The binder, a nanobody, covers a largely helical surface on a DUF86 domain-containing protein from Microbacteriaceae, where charged and nonpolar side chains lie side by side. Nothing here was measured: the structures and outcomes all come from computational prediction.

Target sequence: MISSPDRAERWLADLDAALTASAELVSRGREAFDGDPALPLAFEALANRVGDLSKRLVAYDGQRFHEVEFSLAAKNRDFVVHHYDRLDRETLWQTVTRSFPLLHSLVQRHRVAP

Starting nanobody: QVQLVESGGGLVQAGGSLRLSCAASGRISGIFLMGWFRQAPGKEREFVAVVFWGNGMTDYAHSVKGRFTISRDNAKNTVYLQMNSLKPEDTAVYYCAVSRVWSFRGSDTYWGQGTQVTVSS

Co-folded model of the target and the binder:
């Protein structure tokens, strides 16, 4: 019998997809990021989506999703969107190159051992 | 390189209070997060509280919410953990941590040596 994925598993899959998309854009390199104004905007949109999905997971099951990185991703929205000059390029770049891979590893662990 | 100096640990009876301090020095520019973790014997190190250095936003582990308060003194590059209504299960070594990224995992995180908190019944 095949059952539908529960809500947490759907949000984990969406979060994996968003983080995968971010990693692909990161692979284009810092020079592409500096030279293509679409990339910072895409990363901002991905960071907002990652934050929203992380917030949903914590609200749904805070005991299961207890790692602080989910809560940090949820709060990142206030740092990324509202506190940047136009786009704080260095903070955004560090978020997507340093922080997102760590969150991605946690997401993948939760998908393997729900 | 960041140096972290914790203080304020000790022995206290259940229901009591303690205030931990952690002063950061060295190359402190670019710190995003400063926080507290704890490790009881035989257990994994667990998150306690965090403050976002830029705007002062905070977050807490569920087990300490309402009892512990993290605060900061920007002039001293110091974070405090006020621990009220202490319980024996709060007994642990408390570690201060700073991070230059939005995680306390990996090589962008710096840890203090820890301060012992013991809560007796």
């Amino acid at each position: 019998m095949i059952s539908s994925p529960d809500r947490a598993e759907r949000w984990l899959a969406d979060l994996d997809a968003a983080l995968t998309a971010s990693a692909e854009l990161v692979s284009r390199g810092r020079e592409a990021f500096d030279g293509d104004p679409a990339l910072p905007l895409a990363f901002e949109a991905l960071a907002n989506r990652v934050g929203d999905l992380s917030k949903r997971l914590v609200a749904y099951d805070g005991q299961r999703f207890h790692e602080v990185e989910f809560s940090l991703a949820a709060k990142n929205r206030d740092f990324v969107v509202h506190h940047y000059d136009r786009l704080d390029r260095e903070t955004l770049w560090q978020t997507v190159t340093r922080s997102f891979p760590l969150l991605h590893s946690l997401v993948q662990r939760h998908r393997v051992a729900p | 390189q960041v140096q972290l100096v914790e203080s304020g640990g000790g022995l206290v009876q259940a229901g009591g209070s303690l205030r931990l301090s952690c002063a950061a020095s060295g190359r402190i520019s670019g710190i995003f997060l400063m926080g507290w973790f704890r490790q009881a014997p035989g257990k994994e190190r667990e998150f306690v509280a965090v403050v976002f250095w830029g705007n002062g936003m905070t977050d807490y582990a569920h087990s300490v919410k309402g009892r512990f308060t993290i605060s900061r003194d920007n002039a001293k590059n110091t974070v405090y953990l006020q621990m009220n209504s202490l319980k024996p299960e709060d007994t642990a070594v408390y570690y201060c941590a700073v991070s230059r990224v939005w995680s306390f995992r990996g090589s962008d995180t710096y840890w203090g040596q820890g301060t012992q908190v013991t809560v007796s019944s």

Numbering runs sequentially along each chain, not by an antibody scheme. Every replacement is in the binder. Each mutant is made from, and compared with, the best design so far, called the incumbent.

Identify the predicted impact of F104L/D108E, both in CDR3, on binding strength.

Result: Predicted binding strength falls sharply. In the incumbent, the backbone of F104 hydrogen-bonds to target E69, and D108 forms a salt bridge with target R98. The mutant cannot be placed reliably, and neither replacement can be singled out as the cause.

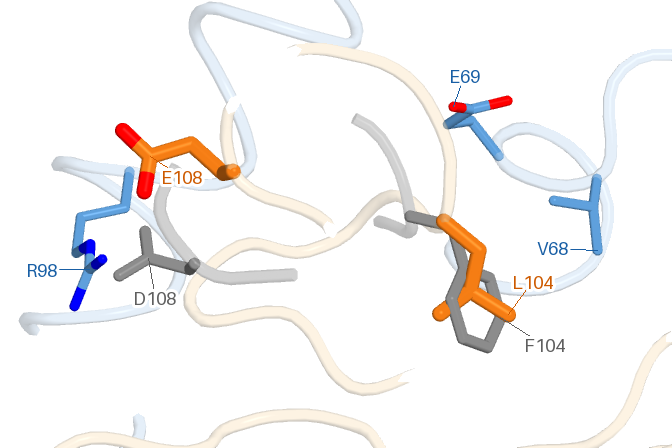
F104L/D108E near target V68, E69 and R98, with old side chains gray, new ones orange and target residues blue. Throughout, dashed lines are the polar contacts of just the one model drawn; some don't hold up in repeat predictions, and the text doesn't count them.

Tighter or looser binding after N55L in CDR2?

Result: Looser, the model predicts. N55 rests against target F79. Leucine might seem a natural partner for that ring, yet the binding mode becomes uncertain, so the smaller, polar asparagine may suit the loop better.

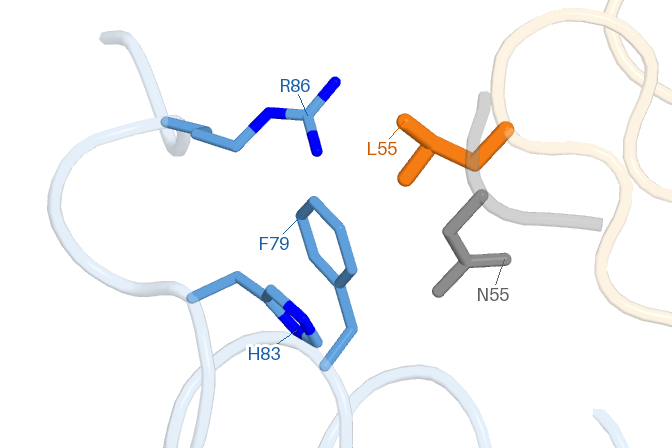
N55L with target F79, H83 and R86.

Is the L33S/G54V mutant, altered in CDR1 and CDR2, a stronger binder?

Result: No, it is predicted to be weaker, and no dependable complex emerges. Serine gives up the nonpolar side chain that meets target L72, while valine may constrain the loop at a glycine that had no stable contact. Either could be responsible.

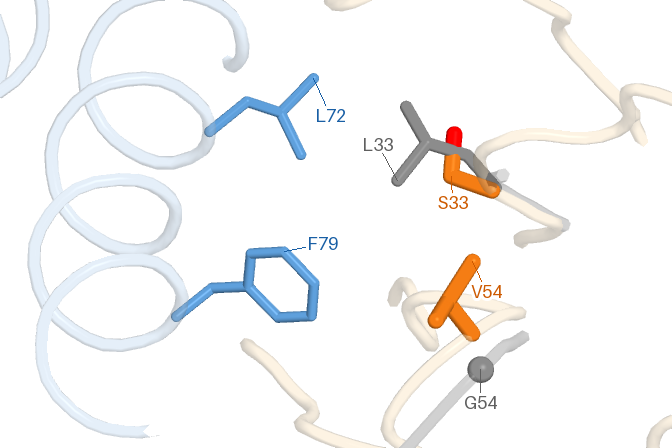
L33S/G54V with target L72 and F79.

What does T58K in CDR2 do to binding strength?

Result: Predicted strength is essentially unaffected. Threonine and lysine both only graze target K75. Binder W102 gains contacts with target A73, F100 and L103, without evident benefit, and the incumbent stays.

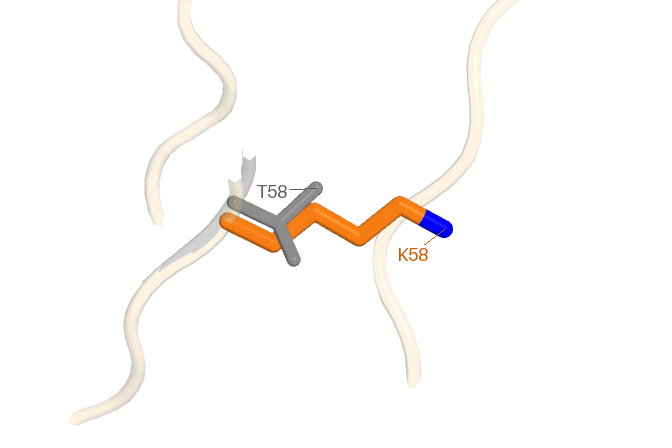
T58K, with no target residue close enough to be drawn.

Tighter or looser after S107E in CDR3?

Result: Neither, in the prediction, so the replacement is dropped. Serine has no lasting contact, whereas glutamate forms a salt bridge with target R98. That arginine already pairs with binder D108, so a second acid may add little.

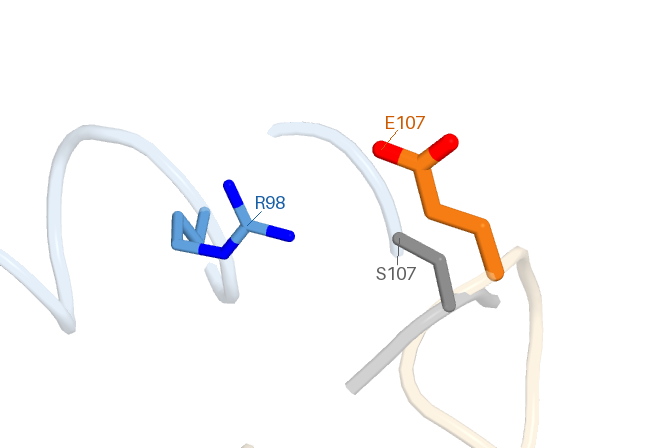
S107E with target R98.

Does G54R/V101I, in CDR2 and CDR3, make a stronger binder?

Result: Yes, it is predicted to be stronger, and it becomes the incumbent. V101 lies against target R98, and the larger isoleucine reaches target Q94 as well. R54 just brushes target D88. Binder R100 gains a backbone hydrogen bond to target Q94, while binder S103 loses contact with target L102. This mutant alone cannot divide the credit.

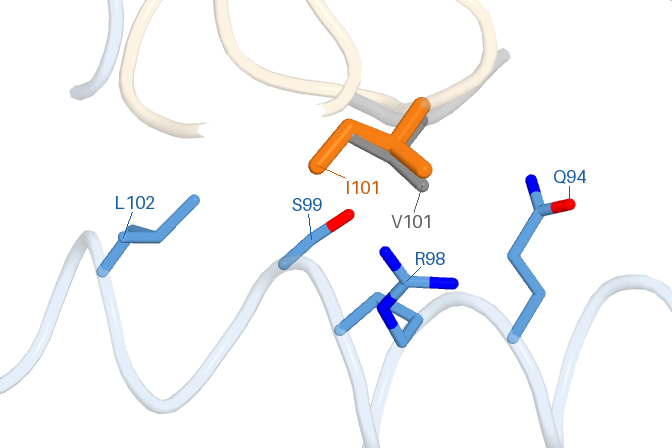
V101I with target Q94, R98, S99 and L102.

Identify the effect of I101V, with R54 retained.

Result: Modelled binding strength decreases. Valine keeps the contact with target R98 but loses Q94, and a new salt bridge from binder R54 to target D88 does not compensate. Isoleucine therefore contributes in its own right, probably because its extra carbon lets it span both target side chains, and it stays.

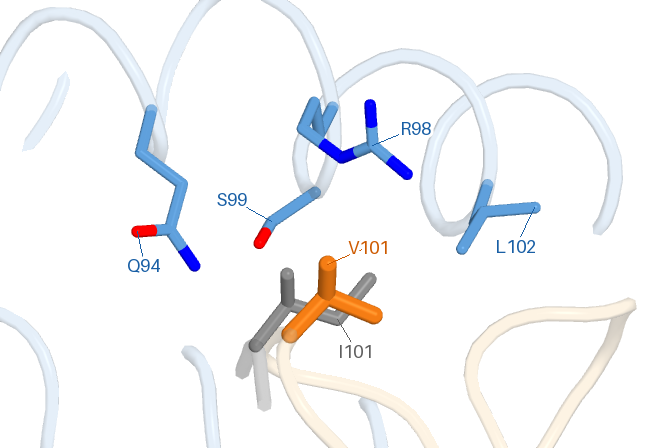
I101V with target Q94, R98, S99 and L102.

Tighter or looser after W102F in CDR3?

Result: Tighter, by prediction, and F102 is carried forward. Tryptophan touches target L72, K75, N76 and F79. Phenylalanine keeps only N76 and F79, along with the backbone hydrogen bond to target S99, while binder R54 gains a salt bridge to target D88. The smaller ring may let the loops settle more comfortably.

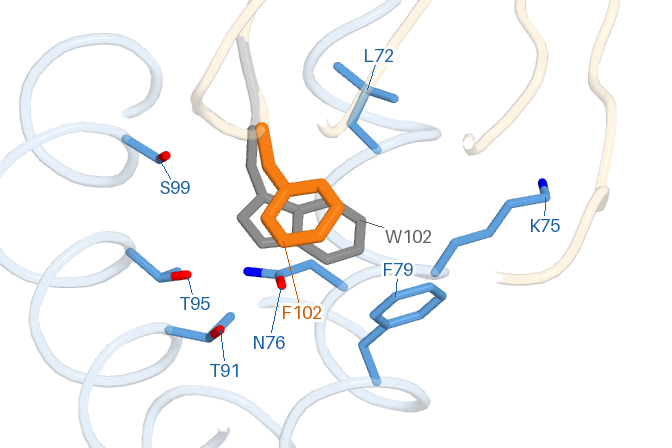
W102F with target L72, K75, N76, F79 and S99.

Is the F102Y mutant a stronger binder?

Result: No, it is expected to bind about as well. Tyrosine preserves the contact with target F79 and the backbone bond to target S99, but loses target N76. Its hydroxyl makes no new hydrogen bond to the target, and phenylalanine stays.

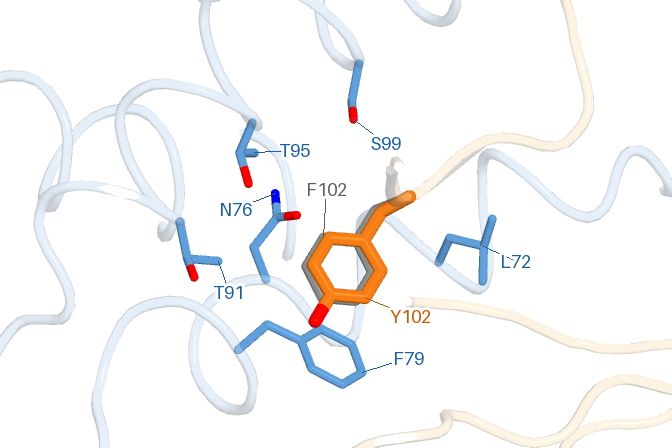
F102Y with target N76, F79 and S99.

Identify the impact of F104L on its own.

Result: Computed binding strength decreases. Leucine keeps the backbone hydrogen bond to target E69 and even adds contact with target V68, so the contacts do not explain the loss. The aromatic ring may help hold CDR3 in shape.

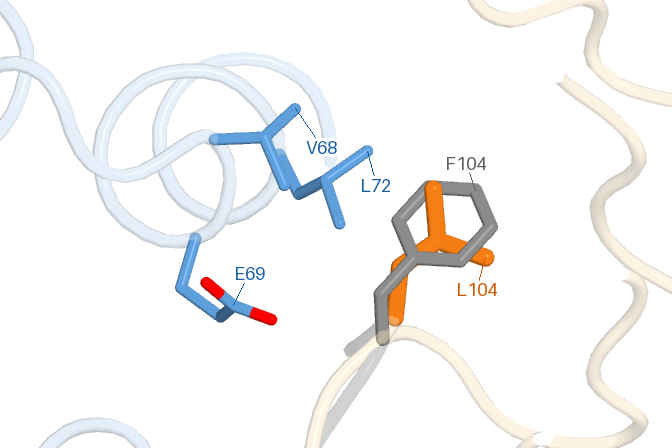
F104L with target V68, E69 and L72.

Tighter or looser after M57I/D108S, in CDR2 and CDR3?

Result: Looser, as modelled. Methionine lies against target K75, which isoleucine scarcely reaches. At position 108, the salt bridge to target R98 becomes a hydrogen bond from neutral serine. Both changes could plausibly cost affinity, and this mutant does not separate them.

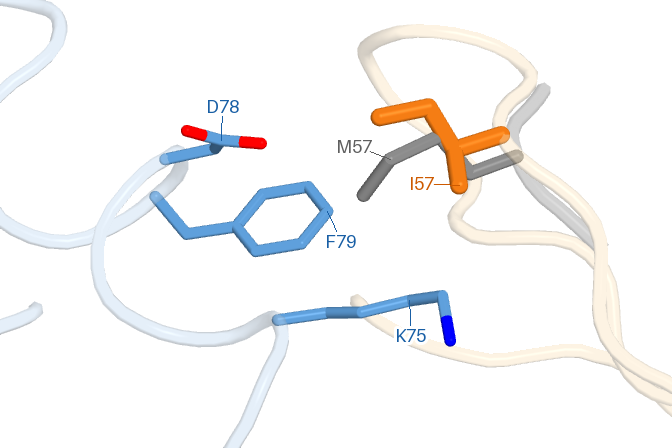
M57I with target K75, D78 and F79.

Does I101Y give a stronger binder?

Result: No, a weaker one is predicted. Tyrosine still meets target Q94 and R98, but the interface shifts around it. Binder R100 and S103 lose their hydrogen bonds to target Q94 and E69, and binder F32 leaves target T91. New contacts elsewhere, including binder M57 with target D78, do not make up for it. The ring is probably too bulky here.

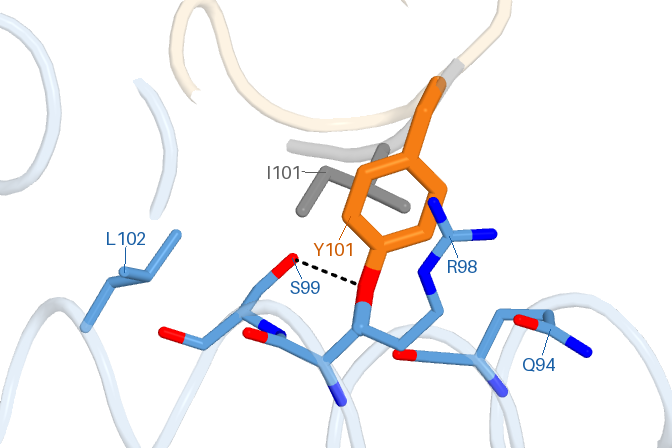
I101Y with target Q94, R98, S99 and L102.

What does F32K in CDR1 do to binding strength?

Result: Predicted strength increases, and the mutant becomes the incumbent. Phenylalanine sits against target T91 and Q94, whereas lysine hardly touches them, so no new contact accounts for the gain. A flexible, charged side chain may suit this polar spot better than a hydrophobic ring.

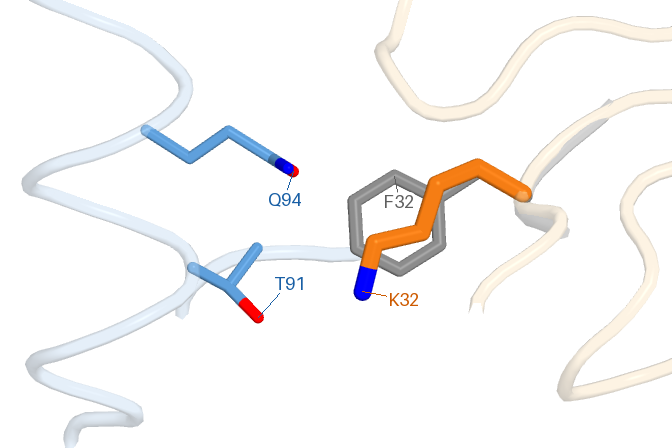
F32K with target T91 and Q94.

Tighter or looser after R105H in CDR3?

Result: Much looser, in the model. Arginine forms a salt bridge with target E69 and lies along target L102 and L106, though it also sits near the like charge of target R109. Histidine keeps the packing and hydrogen-bonds to E69, but the salt bridge is gone. The shorter, mostly neutral side chain apparently cannot stand in for that charge pair.

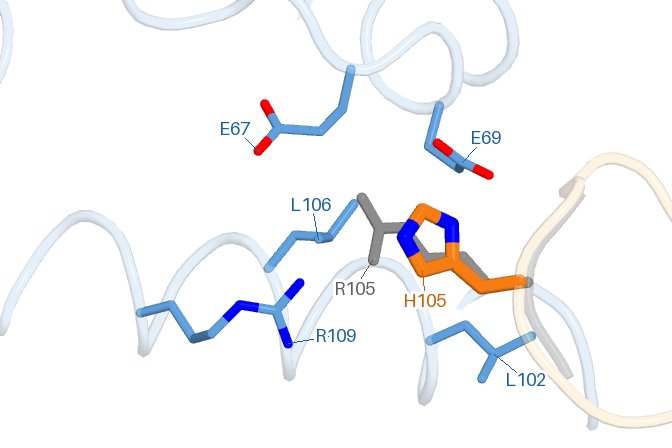
R105H with target E69, L102, L106 and R109.

Is the F104R mutant a stronger binder?

Result: No, it is predicted to be far weaker, with no trustworthy placement on the target. In this incumbent, F104 contacts target V68 and bonds to target E69 through its backbone. A positive charge might look attractive beside E69, but with leucine also faring poorly, the position seems to favor the ring.

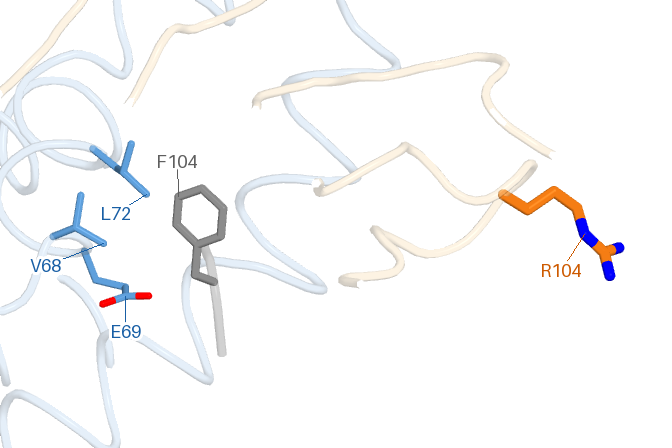
F104R overlaid on the incumbent's pose, with target V68, E69 and L72.

Identify the impact of R54M in CDR2.

Result: Expected binding strength is about the same, and R54 stays. Here arginine hydrogen-bonds to the backbone of target D78 and touches target F79, while methionine holds no consistent contact. Those arginine interactions appear dispensable.

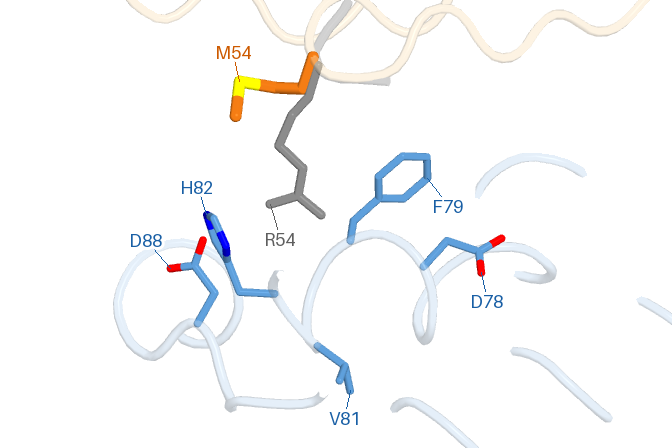
R54M with target D78, F79, H82 and D88.

Tighter or looser after F52K in CDR2?

Result: Looser, the prediction says. Phenylalanine covers target L72, K75 and F79, whereas lysine only skims target N76. Binder M57 also loses target F79, and binder R105 loses target L106, despite added contacts from binder F102 and S103. A charged side chain probably suits this patch poorly, being beside both nonpolar residues and another lysine.

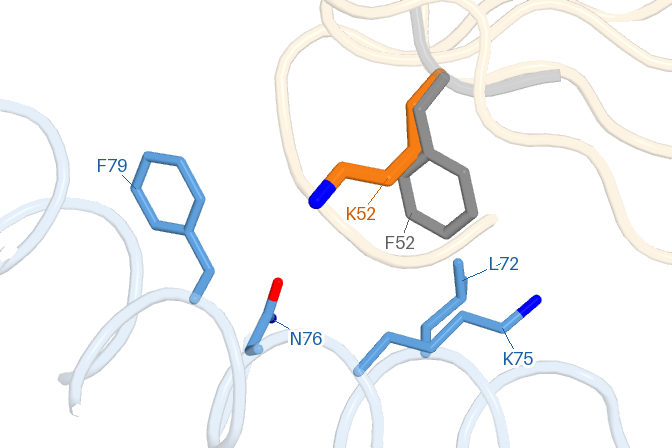
F52K with target L72, K75, N76 and F79.

Does M57I alone make a stronger binder?

Result: No, its predicted binding is about equal, and M57 stays. Methionine now reaches target K75, D78 and F79, while the shorter isoleucine keeps only K75. This tolerance points to D108S as the likelier source of the loss in M57I/D108S, although the incumbent has changed since then.

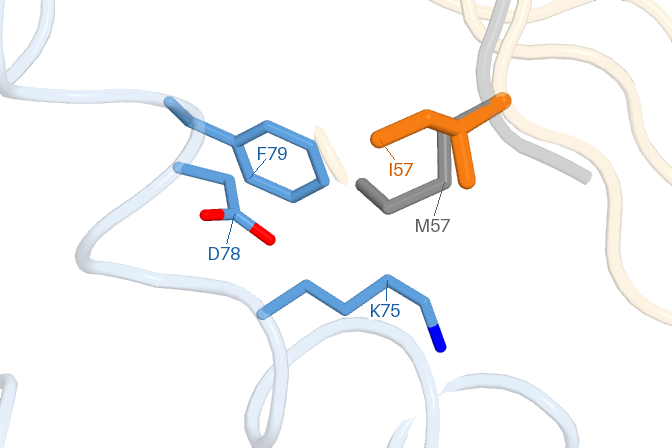
M57I with target K75, D78 and F79.

Identify the effect of S103R in CDR3.

Result: Modelled binding strength drops steeply. Serine hydrogen-bonds to target E69. Arginine could in principle pair with that acid, but the mutant has no convincing docked structure. There is probably too little room for so long a side chain.

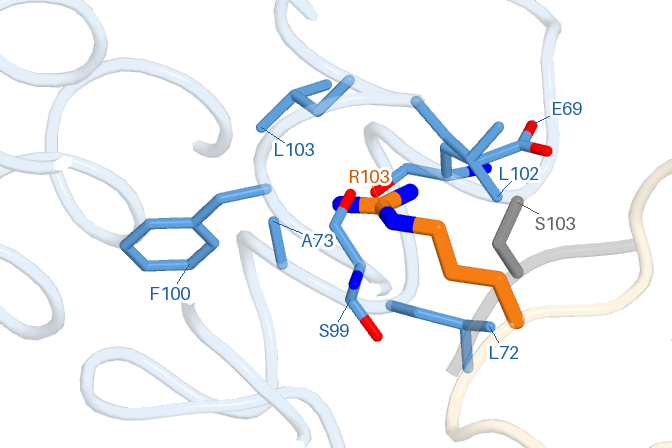
S103R with target E69, L72, S99 and L102.

The best design overall carries F32K, G54R, V101I and W102F. It has a confidently modelled interface and is predicted to bind far better than the starting nanobody.

Final nanobody: QVQLVESGGGLVQAGGSLRLSCAASGRISGIKLMGWFRQAPGKEREFVAVVFWRNGMTDYAHSVKGRFTISRDNAKNTVYLQMNSLKPEDTAVYYCAVSRIFSFRGSDTYWGQGTQVTVSS

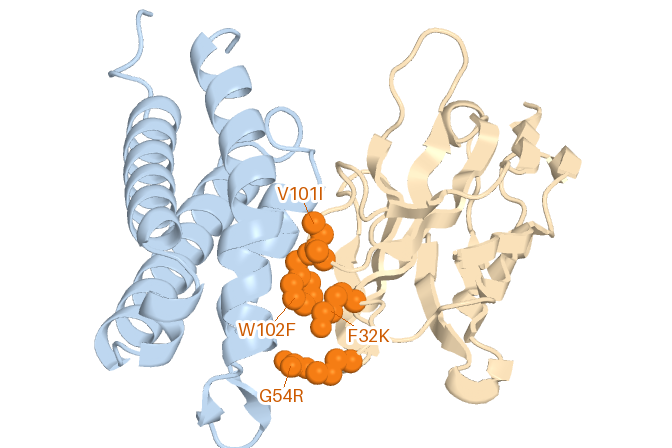
The final complex, with the target pale blue, the binder pale orange and side chains that differ from the start as orange spheres.

The predictions favor a binder that grips target E69 with CDR3, using a small hydrogen-bonding serine at 103, the backbone of a phenylalanine at 104 and the charge of an arginine at 105. Across target Q94 and R98 they prefer isoleucine at 101 to either valine or tyrosine, and an aspartate at 108 probably helps by pairing with R98. The target patch of L72, K75 and F79 is best served by keeping phenylalanine at 52, with a single aromatic ring at 102 against F79. Lysine is preferred to phenylalanine at 32, while positions 54, 57, 58 and 107 each tolerate an alternative.

The predictions argue against arginine at 103 or 104, histidine at 105, lysine at 52 and leucine at 55 or 104. On this surface they reward side chains of suitable size and chemistry, and extra contacts alone do not ensure a gain.